Mutating a nanobody against ferrous iron transport protein A

The target was ferrous iron transport protein A from Pasteurellaceae.

Target sequence: MQPISLLELKKGQSAVINSILHNPEFGSLDSTVTRRLRDLGFCEKTAITVIAHGFLGSPLAVRLANGAQFSLRAQEAAKIQCCRG

Starting nanobody, numbered sequentially along the chain like the target: QVQLQESGGGLVQAGGSLRLSCAASGSISSIGATDWDRQAPGKQRELVATIYDDGTIEYADSVKGRFTISRDNAKNTVYLQMNSLKPEDTAVYYCNAIIKERSGRKYNYWGQGTQVTVSS

Co-folded model of the target and the binder:
Amino acid sequence: MQPISLLELKKGQSAVINSILHNPEFGSLDSTVTRRLRDLGFCEKTAITVIAHGFLGSPLAVRLANGAQFSLRAQEAAKIQCCRG
Amino acid sequence: QVQLQESGGGLVQAGGSLRLSCAASGSISSIGATDWDRQAPGKQRELVATIYDDGTIEYADSVKGRFTISRDNAKNTVYLQMNSLKPEDTAVYYCNAIIKERSGRKYNYWGQGTQVTVSS
Repeated sequence: MQPISLLELKKGQSAVINSILHNPEFGSLDSTVTRRLRDLGFCEKTAITVIAHGFLGSPLAVRLANGAQFSLRAQEAAKIQCCRG
Repeated sequence: QVQLQESGGGLVQAGGSLRLSCAASGSISSIGATDWDRQAPGKQRELVATIYDDGTIEYADSVKGRFTISRDNAKNTVYLQMNSLKPEDTAVYYCNAIIKERSGRKYNYWGQGTQVTVSS
């Protein structure tokens, strides 16, 4: 089992969230971003599906197991480590 | 359907101020966390400021002391007051809001952006 970044999933692929890592690109806001992701349901063992990749600089669209859909910043998606089953 | 509309961008001299607005409309039950982001040419989109539904506020280090985020719940509008503007603040500014729709599900929405240009 090798975790990969959510950004490495292709359109239509699913995985299970393993962890949320620190991203230095956020600086002092990193803990705020992590808190936000957890509040939205991005937690360990949660299934996630990539719906669409954004055009350069645009957000990544994802769906969680409960049907909720979000458009994540690339830097947010990079924090989410996933395992393909 | 929900829409976010940014306004208040424009051209301003260094040291000047602008106030951005992000108005939400549509089938909204409640508005959660709302962000302002910016994207300068050739760079990735950068989170600038966040206001949570409980009123907690966080800023990126690059704008602390110069930018103020606020919210008017009656108008479903979030503001970004930008003071002491610098040429490096030049970017397209986007708002993003977590919205609980009448169905009870949460989605986030992005606006189309408003250009801010700061001349030296």

All structures and mutational effects described here were computed, and none was measured in the laboratory.

The first round introduced D35G+R105Y, and the nanobody was predicted to bind more weakly. Its D35, in CDR1, had formed salt bridges with the target's R36 and R73, while R105 in CDR3 had only grazed the target's N66 and G67. The variant could not be placed reliably on the target. Removing the carboxylate that paired with those arginines was the likelier cause, although the mutations were not tested separately.

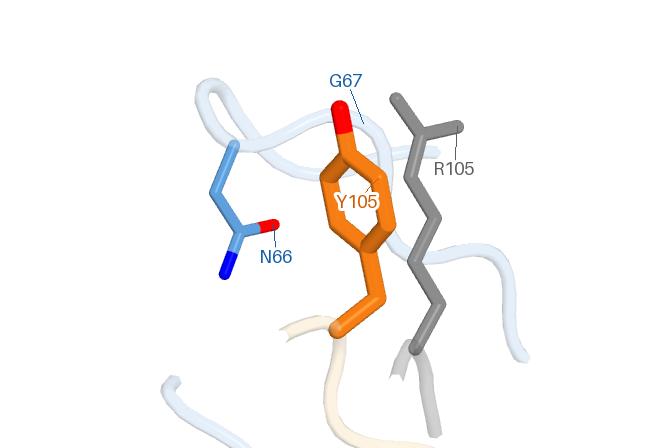
R105Y beside the target's N66 and G67, with the old side chain in gray, the new one in orange and target residues in blue. Dashes in these pictures mark polar contacts in a single prediction; the text counts only contacts that most of the models share.

With S29F+R105Q, predicted affinity was higher. Binder position 29, in CDR1, made no lasting contact as either residue, and Q105 brushed the target's N66, G67 and A68 much as the arginine had brushed the first two. Elsewhere, the binder's Q44 and Y52 lost hydrogen bonds to the target, so the contacts did not explain the gain. Both mutations entered the parent sequence, the best design so far and the basis for further changes.

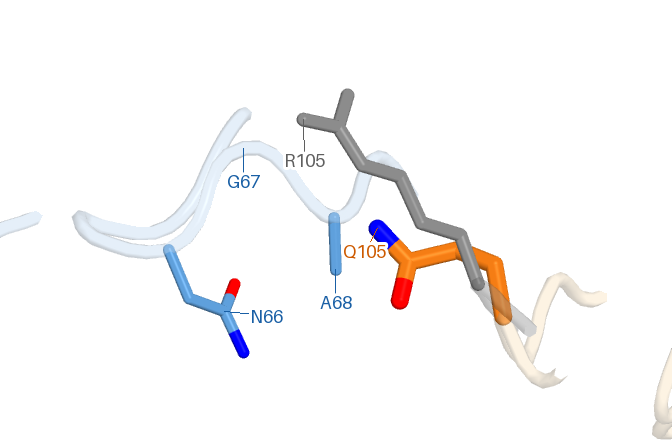
R105Q with the target's N66, G67 and A68.

D35Q+E58D was predicted to destabilize the complex severely, and no dependable binding mode emerged. The binder's E58, in CDR2, had lain only loosely against the target's L29 and T32, so there was little to lose there. Glutamine at 35 could still donate and accept hydrogen bonds but lacked the charge to pair with the target's R36 and R73. As with glycine, losing that charge probably did the damage.

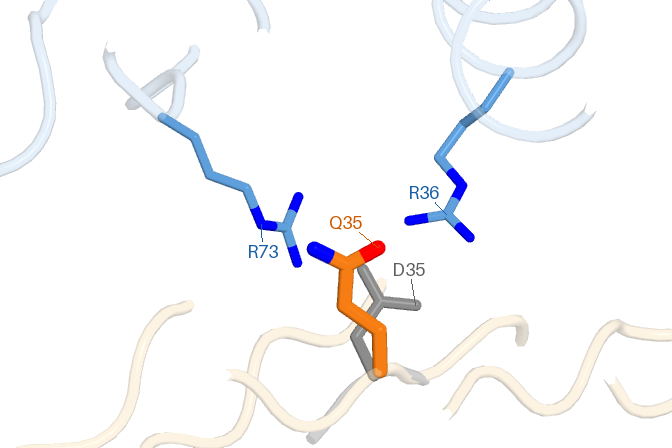
D35Q, overlaid on the parent's pose, with the target's R36 and R73.

On its own, A33I greatly impaired predicted binding. This CDR1 alanine had made only glancing contact with the target's R36, and the isoleucine variant had no well-defined position on the target. A larger, branched side chain may have crowded the arginine on which the binder's nearby D35 relied.

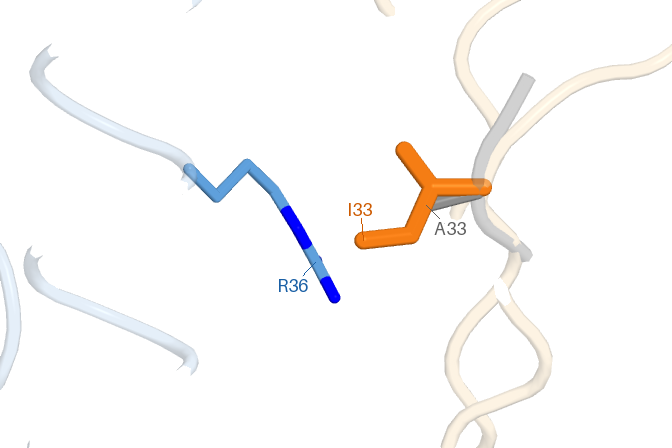
A33I, overlaid on the parent's pose, with the target's R36.

The next round tested Y107W, which underperformed by a wide margin in silico. The CDR3 tyrosine had skimmed Q69 and F70 in a strand of the target, and with tryptophan the modelled complex became uncertain. Such light contacts could hardly account for the loss, but the bulkier ring may have kept CDR3 from settling against that strand.

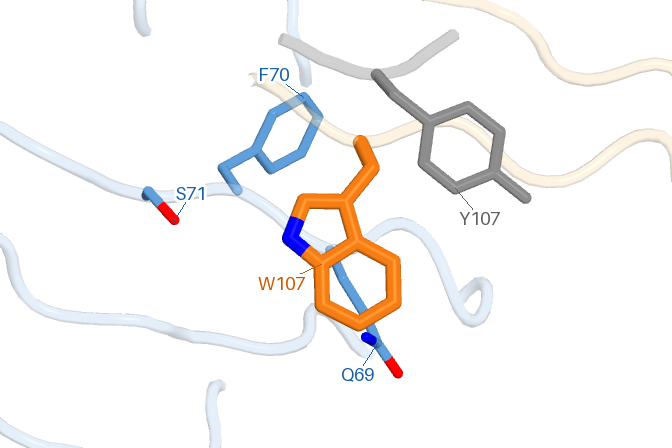
Y107W with the target's Q69, F70 and S71.

For I98L+N108Y, both in CDR3, predicted affinity was far lower. The binder's I98 had rested against the target's L40, while N108 had lain against the target's F70 and hydrogen-bonded to the backbone of S71. No reliable arrangement was found for the variant. Leucine was the milder change, and replacing a small amide with a large ring seemed more likely to disturb the fit, though neither was isolated.

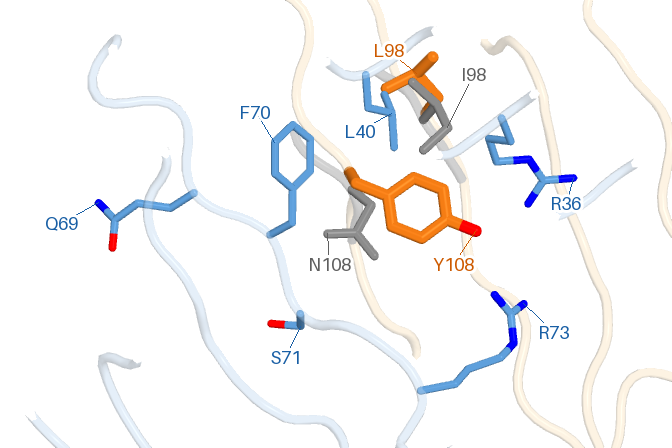
N108Y and I98L, overlaid on the parent's pose, with the target's R36, L40, Q69, F70, S71 and R73.

T50Q+N96D was predicted to impair binding. In CDR2, T50 had been just within reach of the target's R36, whereas Q50 leaned on the target's T32. At the base of CDR3, N96 had grazed the target's R73, and D96 formed salt bridges with both R36 and R73. The binder's D54 also gained a salt bridge to the target's R35, while its Q44 lost contact with Q75. These mostly favorable changes did not explain the result. One possibility was that another acid near the binder's D35 and D37 brought more repulsion and desolvation cost than the arginines could repay.

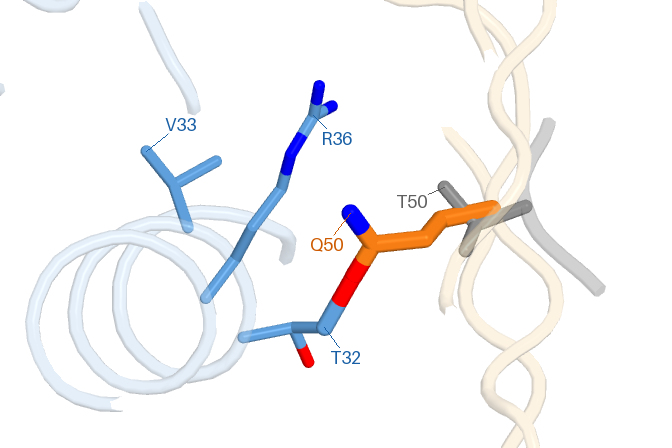
T50Q with the target's T32, V33 and R36.

E58D, now alone, was predicted to stabilize the complex. Where the glutamate had only brushed the target's helix, the shorter aspartate sat against L29 and hydrogen-bonded to T32, probably because its carboxylate was held at a more suitable distance. The binder's A33 and N108 also closed in on the target's R36 and S71, respectively. The mutation joined the parent sequence, and its benefit pointed to D35Q as the source of the earlier pair's loss.

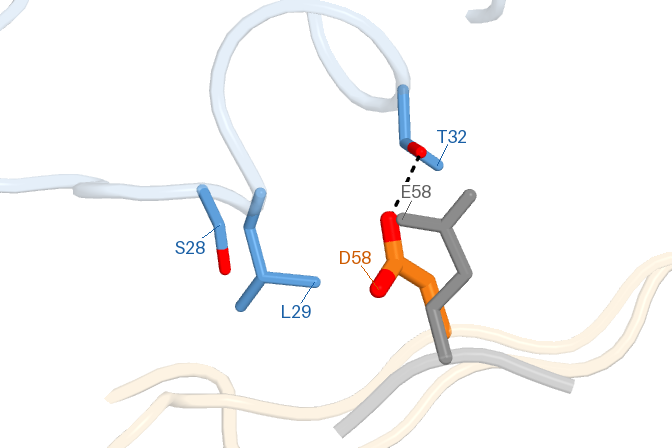
E58D with the target's S28, L29 and T32.

The D58N+K106T variant was predicted to bind much more weakly. The binder's D58 had just acquired its contacts with the target's L29 and T32, and K106 in CDR3 had lain against the target's F70 with a main-chain hydrogen bond to Q69. The variant's placement was too uncertain to interpret. Either neutralizing the aspartate or shortening the lysine could have been responsible.

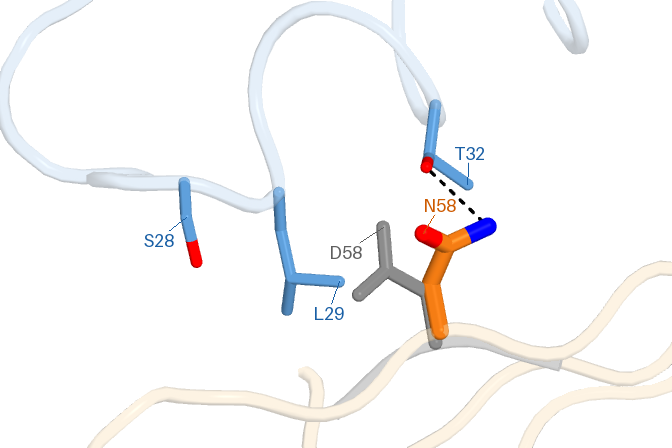
D58N with the target's S28, L29 and T32.

Y52W underperformed the parent sequence in silico. Tyrosine and tryptophan at this CDR2 position both lay against the target's T32, R35 and R36, so the larger ring reached no new residue. The binder's neighboring T50 gained contact with the target's T32 but lost its hydrogen bond to R36, suggesting that the added bulk disturbed a useful polar interaction.

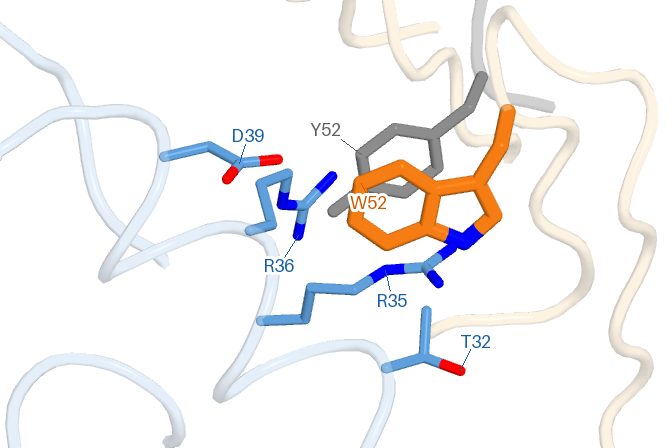
Y52W with the target's T32, R35, R36 and D39.

After G32L, the nanobody was predicted to bind more tightly. Neither glycine nor leucine at this CDR1 position made steady contact with the target. However, the binder's D37, I98 and Q105 gained packing against the target's R73, R36 and A68, respectively, while A33 eased away from R36. The effect was presumably indirect, perhaps because replacing a flexible glycine steadied the loop. L32 was carried forward.

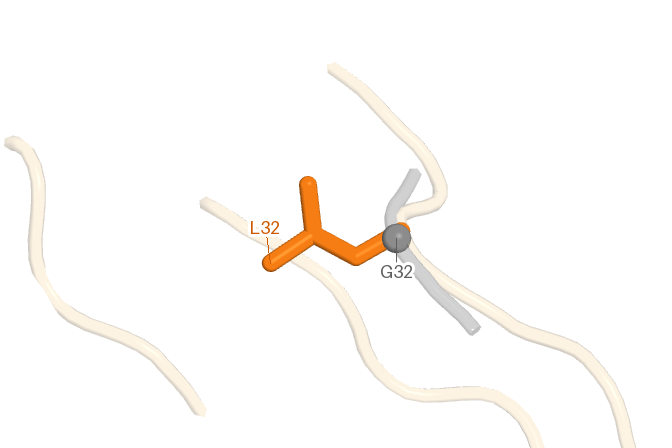
G32L, with no target residue close enough to be drawn.

Predicted affinity fell with K106V. In the parent sequence, the binder's lysine now hydrogen-bonded to the backbone of the target's D39 as well as lying against F70. Valine kept the F70 contact and made a main-chain hydrogen bond with the target's Q69, but lost the link to D39, and the binder's Q105 slipped off A68. Together with the earlier threonine variant, this suggested that a short, branched side chain could not replace lysine's reach and amino group.

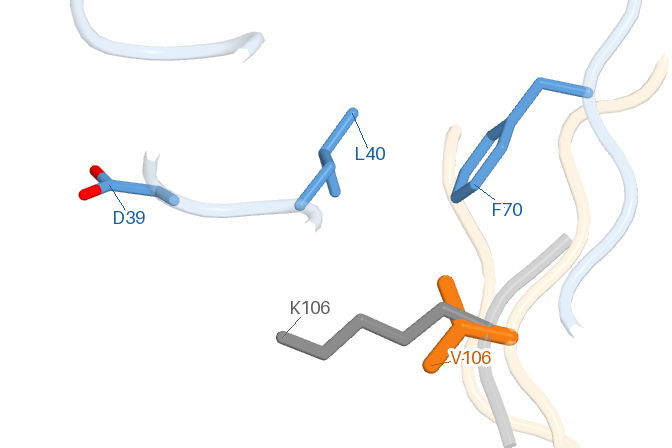
K106V with the target's D39, L40 and F70.

Y52R+Y107S outperformed the parent sequence in silico. The binder's Y52 had contacted the target's T32 and hydrogen-bonded to R36, whereas R52 made no persistent contact. Y107 had rested on the target's Q69, whereas S107 merely brushed Q69 and F70. The framework residue Q39 gained contact with the target's G57, and D58 lost its packing with L29. The thinner contacts did not explain the gain, and neither mutation could be credited alone. Since tryptophan had been unfavorable at both positions, removing aromatic bulk may have let the nanobody seat better. Both mutations were retained.

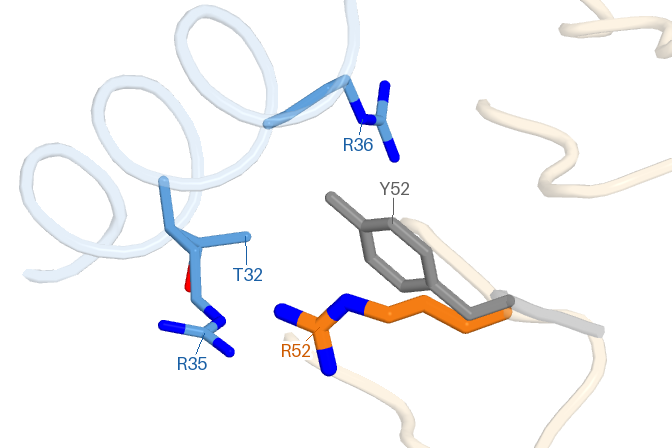
Y52R with the target's T32, R35 and R36.

Y59H left predicted affinity essentially unchanged, and the parent sequence was kept. Both side chains at this CDR2 position only skirted the target's S28 and L29. The binder's D58 regained contact with L29 and its D61 hydrogen-bonded to the backbone of S28, without a net benefit. Position 59 appeared too peripheral for the exchange of rings to matter.

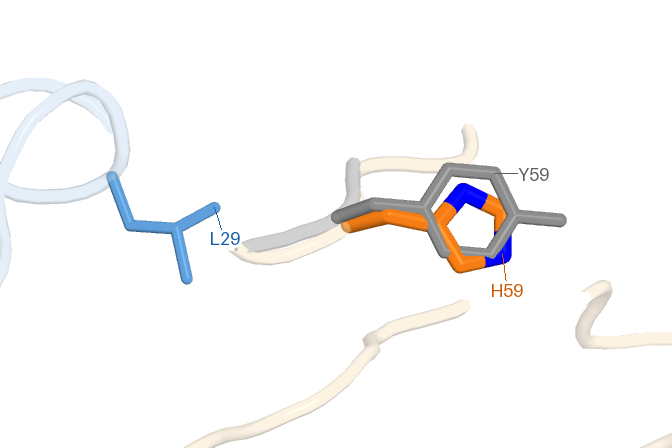
Y59H with the target's L29.

N108R was predicted to destabilize the complex. The binder's asparagine had fitted against the target's F70 and S71 and hydrogen-bonded to the S71 backbone. Arginine kept that bond and reached the target's E76 for a salt bridge, but it gave up the packing and brought positive charge close to R36 and R73. The framework residues D37, Q39 and R45 also lost packing against the target. Size and charge repulsion together probably outweighed the new ion pair.

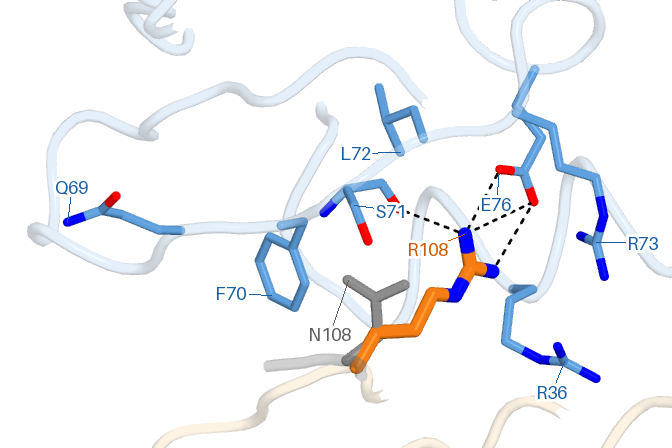
N108R with the target's R36, Q69, F70, S71, L72, R73 and E76.

Y59V+I98Y performed about as well as the parent sequence in silico and was not adopted. The binder's V59 remained at the margin, near the target's S28 and L29. Y98 preserved the isoleucine's packing against the target's R36 and L40 and added a hydrogen bond to R36. Position 98 thus seemed to have room for a ring, which cast further suspicion on N108Y in the earlier pair.

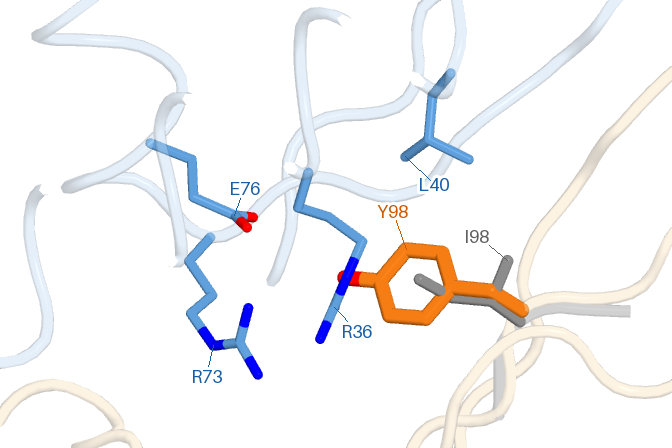
I98Y with the target's R36, L40, R73 and E76.

Y59M+N108H was predicted to impair binding severely. Methionine at binder position 59 touched the target as lightly as tyrosine had. H108 retained the F70 contact and the bond to the target's S71 backbone but no longer packed against S71. The binder's nearby W110 lost both its own bond to that backbone and its contact with the target's R73. Given the tolerance seen at 59, the histidine probably displaced this part of the nanobody from the target's strand.

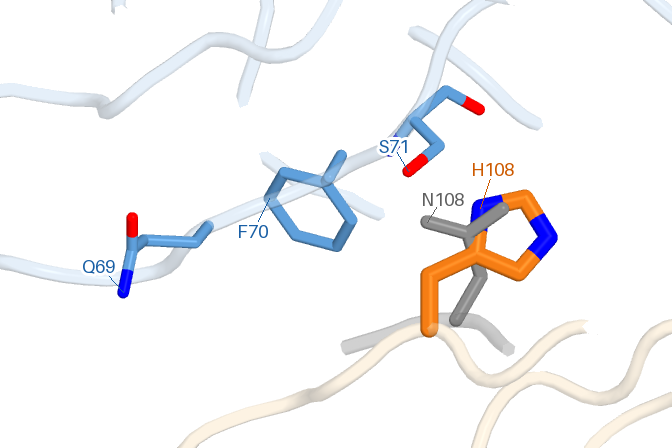
N108H with the target's Q69, F70 and S71.

Y59L made no appreciable difference to predicted binding, so the parent sequence stood. Leucine, like tyrosine, only grazed the target's S28 and L29, and the binder's D58 gained some packing against T32. An aliphatic side chain apparently offered no advantage at this edge of the interface.

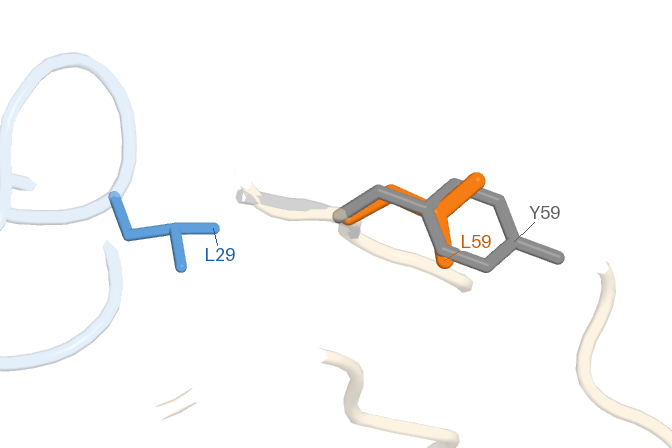
Y59L with the target's L29.

The best design overall carried S29F+G32L+Y52R+E58D+R105Q+Y107S. It was predicted to bind far more tightly than the starting nanobody, with a confidently modelled interface.

Final sequence: QVQLQESGGGLVQAGGSLRLSCAASGSIFSILATDWDRQAPGKQRELVATIRDDGTIDYADSVKGRFTISRDNAKNTVYLQMNSLKPEDTAVYYCNAIIKERSGQKSNYWGQGTQVTVSS

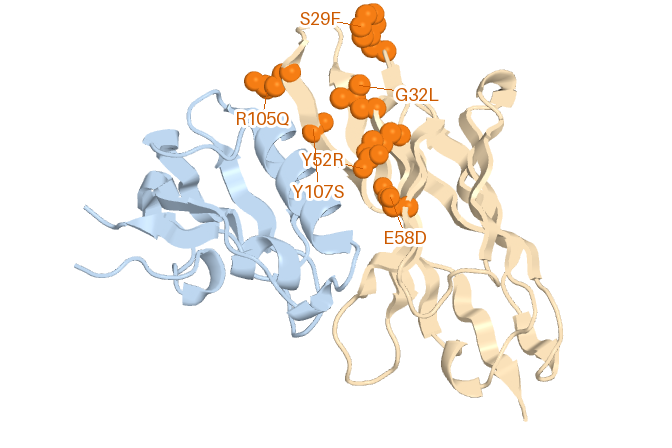
The whole final complex, with the target in pale blue, the binder in pale orange and side chains that differ from the start as orange spheres.

The predictions favored a binder that met the target's R36 and R73 with well-placed acids: D35 paired with both and D37 with R73, supported by a hydrogen bond from T50 to R36. Along the target's strand, they favored a compact asparagine at binder position 108, with W110 also bonding to the S71 backbone and covering the target's P59 and R73. A long lysine at 106 reached the target's D39 backbone across L40 and F70, and isoleucine or tyrosine at 98 covered R36 and L40. At 58, aspartate suited the target's T32 better than glutamate. The binder's framework completed the interface, with L47 against the target's L29 and R73, Q44 and R45 at Q75, and D61 and K64 at S28.

The predictions disfavored a neutral residue at binder position 35, isoleucine at 33, tryptophan at 52 or 107, short branched residues at 106, and larger or positively charged residues at 108, though some of these were seen only in pairs. Position 59 was largely indifferent. Extra salt bridges did not ensure higher predicted affinity, whereas leucine at 32 raised it without steadily touching the target.